# Fitting a nanobody to the helices of an LprI family protein

Our target is a protein of the LprI lysozyme inhibitor family, from Verrucomicrobiaceae.

Here is its sequence: MSIRPLFFSTLLLAGTIAPSSAQTQQEMNAEAVAAFTKADKELNEVYAKVLDVLDDEAKEKLKRSQRAWVLFRDSEADFRADAEARGGSMWPLVHEGIRASLTQERVKALKQYLIEDKEK

And here is the starting nanobody: EVQLVESGGGVVQPGGSLRLSCVASRITVGDHFMAWYRQTPGNQRDWLATIATSGRTYYADSVKGRFTVSRDNAKNTVYLQMNSLRPEDTALYYCRDINMLYWGQGTLVTVSS

The site is mostly helical. One stretch of the target presents T24, E27, M28, E31 and A32, and another presents E84, L93, V94, G97 and S101. Numbering runs sequentially along each chain, without an antibody scheme.

All the structures and binding outcomes we discuss are computed, and none is measured. Each trial applies substitutions chosen by a script to the running best, and we carry them forward only if the prediction improves.

## CDR3 and the target's later helices

We begin with R96V, at a binder arginine that forms a salt bridge with target E84. Predicted affinity stays about level. Valine makes no steady contact, so the bridge seems dispensable here, perhaps because pairing charges barely repays the cost of taking them out of water.

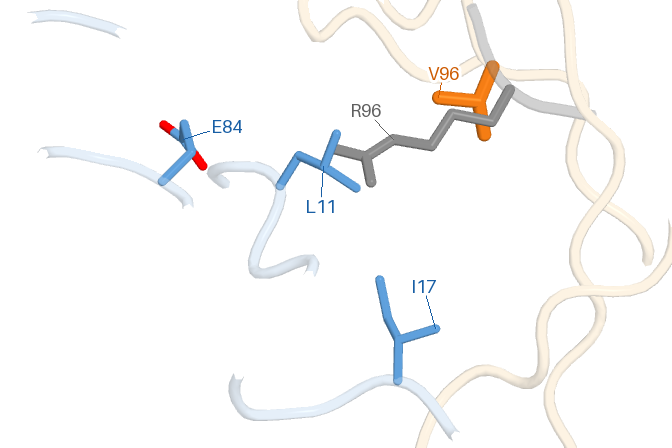
R96V beside target E84, with the old side chain gray, the new one orange and target residues blue. Here and below, any dashes link polar atoms that lie close in one sampled model; only those that persist from model to model count as bonds in the text.

Trial 2 is I98F, where the binder's isoleucine rests on target L93 and V94. The modelled interaction is essentially unchanged. Phenylalanine keeps both partners and reaches target M90, so this hydrophobic patch appears to accept a larger group without rewarding it.

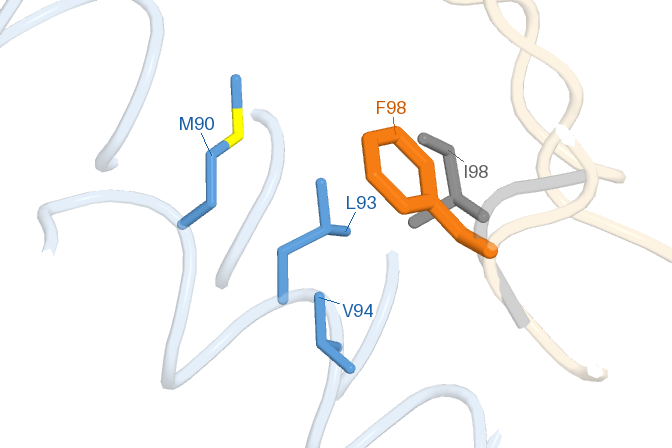
I98F with target M90, L93 and V94.

## The CDR2 face and the loops beside it

Trial 3 combines G30S and Y58F. Binder G30 has no steady target contact, while Y58 lies across target T24, E27, M28 and E31. The modelled interface improves, and both substitutions enter the running best. F58 covers the same residues, S30 stays out of contact, and binder R56 gains a salt bridge with target E27. Dropping a hydroxyl may make the ring easier to bury, but we cannot assign the credit to either substitution alone.

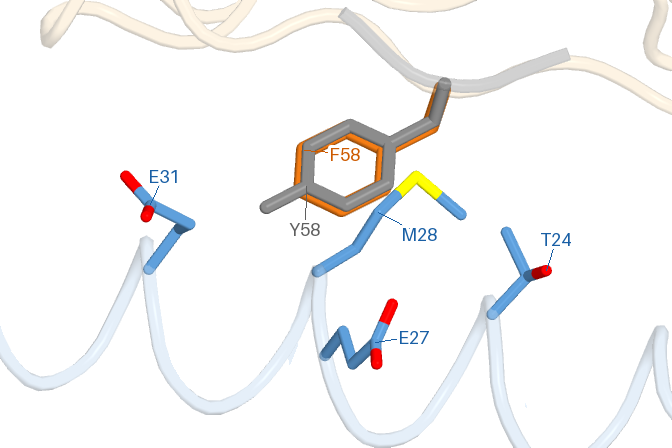
Y58F with target T24, E27, M28 and E31.

Next come Y59V and M100I together. Binder Y59 only grazes target T24, and M100 brushes target R80, S101 and E105. Predicted affinity hardly moves. V59 has no lasting contact, I100 just reaches target S101, and binder N99 now leans on that serine without its hydrogen bond. Both substituted positions look peripheral.

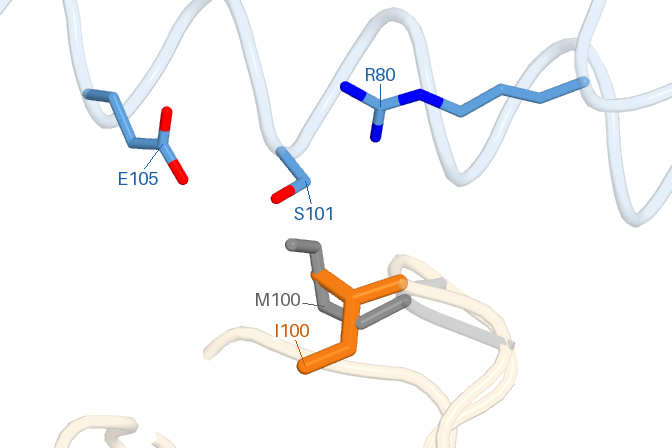
M100I with target R80, S101 and E105.

In trial 5, T50L replaces a binder threonine that sits against target M28. The modelled interaction gets stronger, so we keep L50. Leucine meets the same methionine, while binder F33 gains target A35 and binder W47 gains target M90. A fully nonpolar side chain probably suits methionine better than one bearing a hydroxyl.

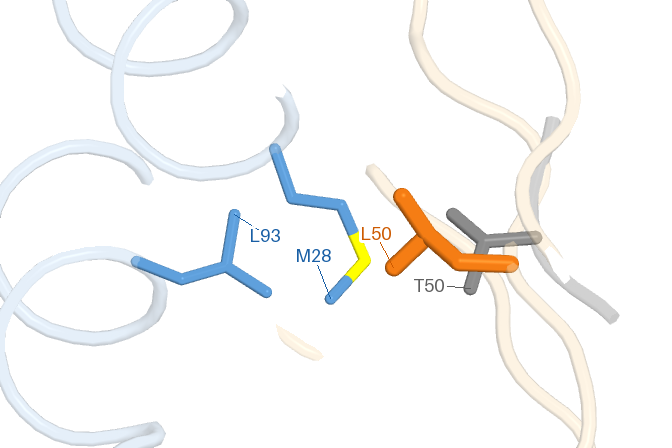
T50L with target M28 and L93.

Trial 6 pairs R96S with L101A. Both binder residues press against target E84, and the arginine also makes its salt bridge. Predicted affinity falls. S96 loses contact, A101 only skims target R80, and despite some new packing nearby, binder I98 loses target V94 and binder N99 loses target G97. Since valine is tolerated at 96, the shortened leucine is the likelier cause, though this trial does not isolate it.

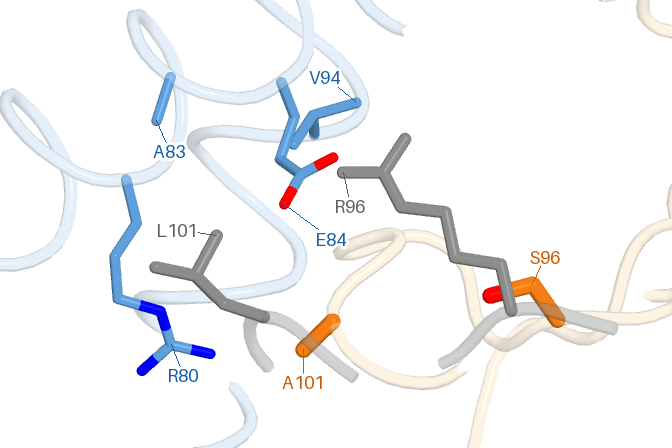
L101A and R96S with target R80, A83, E84 and V94.

Now take T57P, at a binder threonine with no steady partner on the target. The modelled interface is about as good as before. Proline finds no partner either, and binder W47 slips off target M90. The backbone here apparently tolerates proline's constraint.

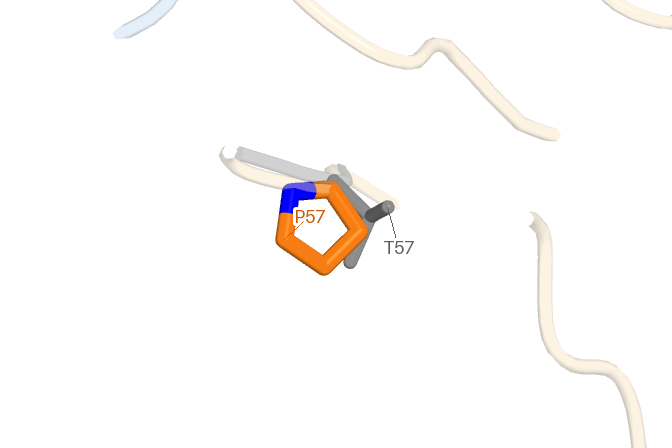
T57P, with no target residue close enough to draw.

One position along, F58P replaces the binder ring that spans target T24, E27, M28 and E31. The modelled interface deteriorates sharply. No reliable pose emerges, so we have no new contacts to inspect. Proline removes a broad packing surface and restricts the backbone, and either could matter.

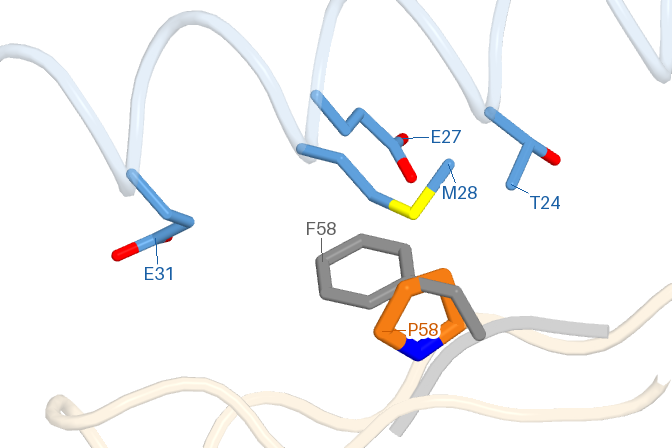
F58P with target T24, E27, M28 and E31.

## The hydrophobic patch at target L93 and V94

Trial 9, I98S, returns to the binder isoleucine on target L93 and V94. The modelled interaction gets weaker. Serine barely reaches V94, and binder R96 loses its packing against target E84. With isoleucine and phenylalanine performing alike, we can infer that this position needs nonpolar bulk more than one exact shape.

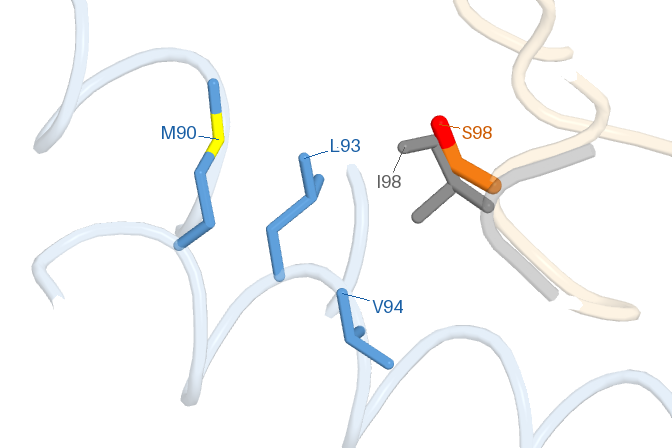
I98S with target M90, L93 and V94.

## Along the helix from target T24 to A35

Trial 10 is Y59F, at the binder tyrosine that grazes target T24. Predicted affinity holds steady. Phenylalanine grazes it too, and binder L50 picks up target L93. The hydroxyl seems to matter little at this edge.

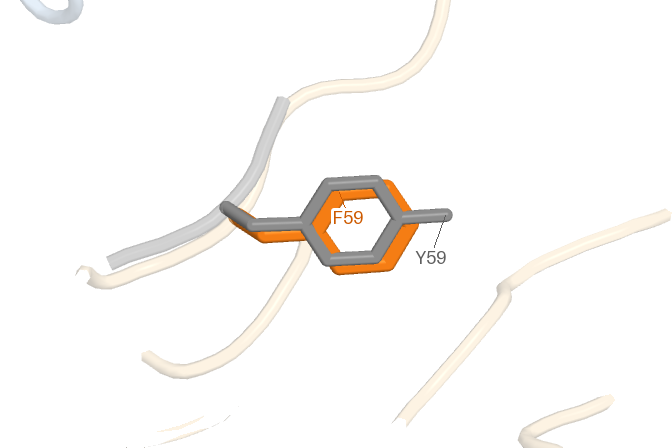
Y59F, with no target residue close enough to draw.

With S54Y, we replace a binder serine that hydrogen bonds to target E31. Here predicted affinity falls. Tyrosine loses that bond and only brushes target E31, A34, A35 and K38, while binder I98 loses target L93. Both side chains carry a hydroxyl, but tyrosine probably holds it too far out to meet the glutamate.

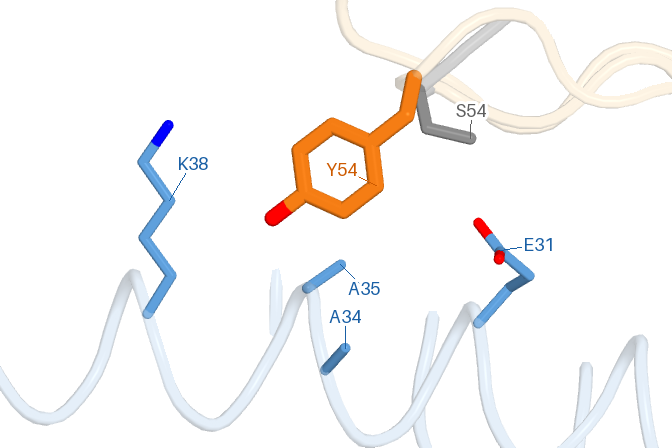
S54Y with target E31, A34, A35 and K38.

Trial 12 combines F58L and R96N, changing the binder's ring over target T24, E27, M28 and E31 and its salt bridge to target E84. The modelled interaction gets much weaker. The nanobody cannot be placed with confidence. The earlier tolerance of R96V points toward the lost ring, but asparagine may contribute too.

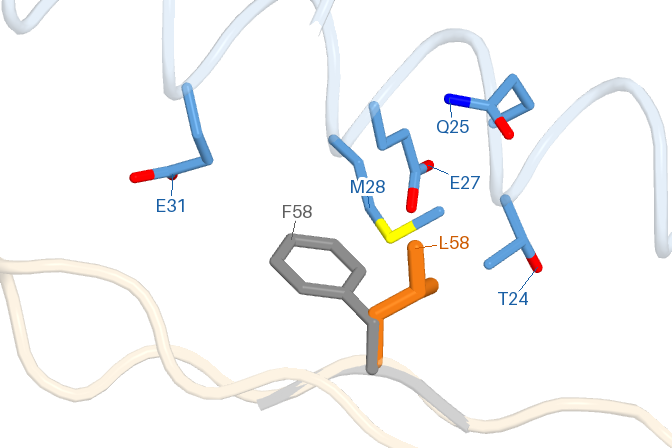
F58L laid onto the earlier design's pose, with target T24, Q25, E27, M28 and E31.

Then comes F58E alone, replacing that same ring on the same target residues. Predicted affinity falls steeply. Again there is no trustworthy pose. A plausible reading is that glutamate gives up the packing on target M28 while bringing negative charge close to target E27 and E31.

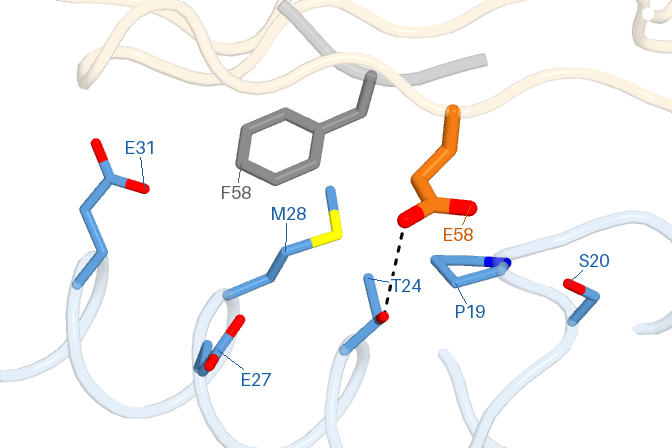
F58E with target residues including T24, E27, M28 and E31.

Trial 14 is F33W, in CDR1. Binder F33 links the two stretches of the site, touching target E31, A32, A35 and L93. The modelled interface deteriorates greatly. Tryptophan keeps all of these but A35, yet binder A52 loses target E31, and binder N99 loses its hydrogen bonds to target G97 and S101. Binder D61 gains contacts at target S20 and S21. Such scattered changes suggest that the larger ring shifts the whole nanobody.

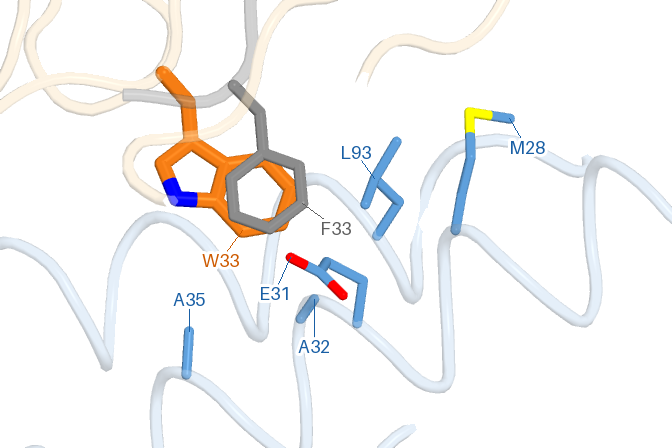
F33W with target M28, E31, A32, A35 and L93.

## The CDR3 edge near target R80

In trial 15, M100G removes the binder side chain that brushes target R80, S101 and E105. Predicted affinity rises, and G100 joins the running best. Glycine makes no steady contact, and binder I98 loses target L93, so the contacts do not explain the gain. Since the variant with isoleucine here is neutral, glycine's backbone freedom may be what helps.

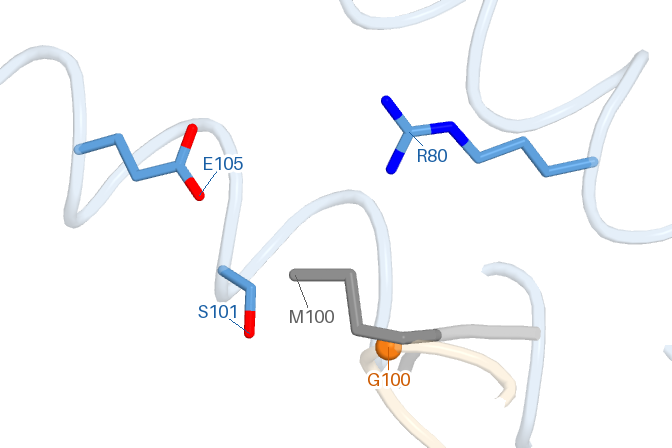
M100G with target R80, S101 and E105.

Trial 16 is L101Y, where the binder's leucine nestles against target R80, E84 and I98. The modelled interaction gets weaker. Tyrosine keeps R80 and E84 but loses the target's I98, although the binder's own I98 regains target L93 and binder W103 gains a hydrogen bond to target E84. Leucine may simply fit this space better, which would also agree with the trial containing alanine.

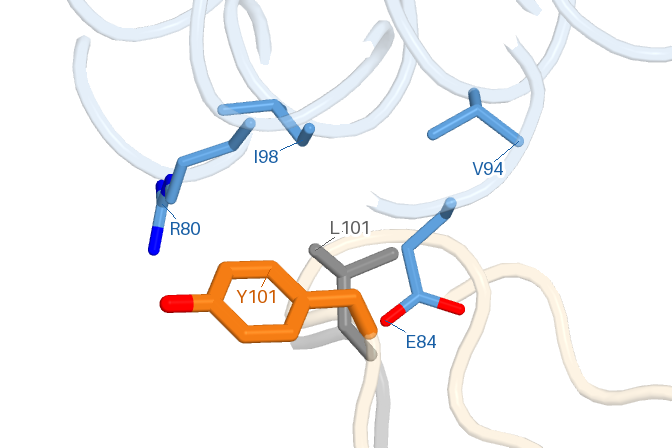
L101Y with target R80, E84, V94 and I98.

## The interface as a whole

The overall best design comes from trial 15 and carries G30S, T50L, Y58F and M100G. Its modelled interface is confidently placed and greatly improved over the start.

Here is its sequence: EVQLVESGGGVVQPGGSLRLSCVASRITVSDHFMAWYRQTPGNQRDWLALIATSGRTFYADSVKGRFTVSRDNAKNTVYLQMNSLRPEDTALYYCRDINGLYWGQGTLVTVSS

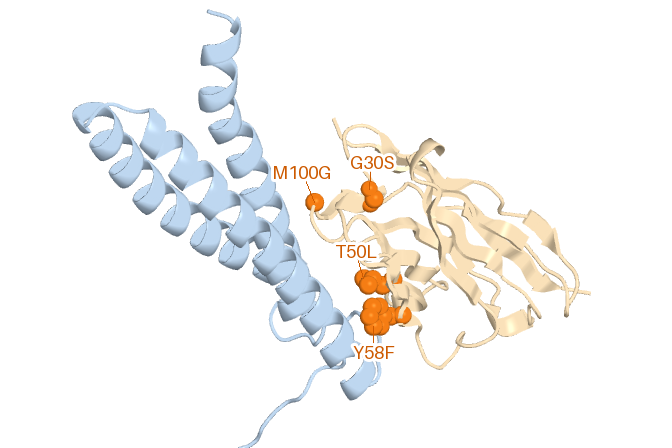
The final complex, with the target pale blue, the binder pale orange and the side chains that differ from the start as orange spheres.

So what does this target want? Along the helix bearing target M28 and E31, the predictions favor phenylalanine at binder positions 33 and 58, with leucine at 50 and the native W47 against the methionine. Polar partners border that packing: the short binder S54 hydrogen bonds to target E31, and binder R56 pairs with target E27 and E31.

In CDR3, they favor nonpolar bulk at binder 98 against target V94, glycine at 100 and leucine at 101. Binder N99, never itself substituted, hydrogen bonds to target S101 and the backbone of target G97, while the salt bridge from binder R96 appears optional.

Above all, the predictions argue against losing the binder's aromatic ring at 58 or enlarging the one at 33 to tryptophan. They also disfavor tyrosine at 54 or 101, and a small polar side chain at 98.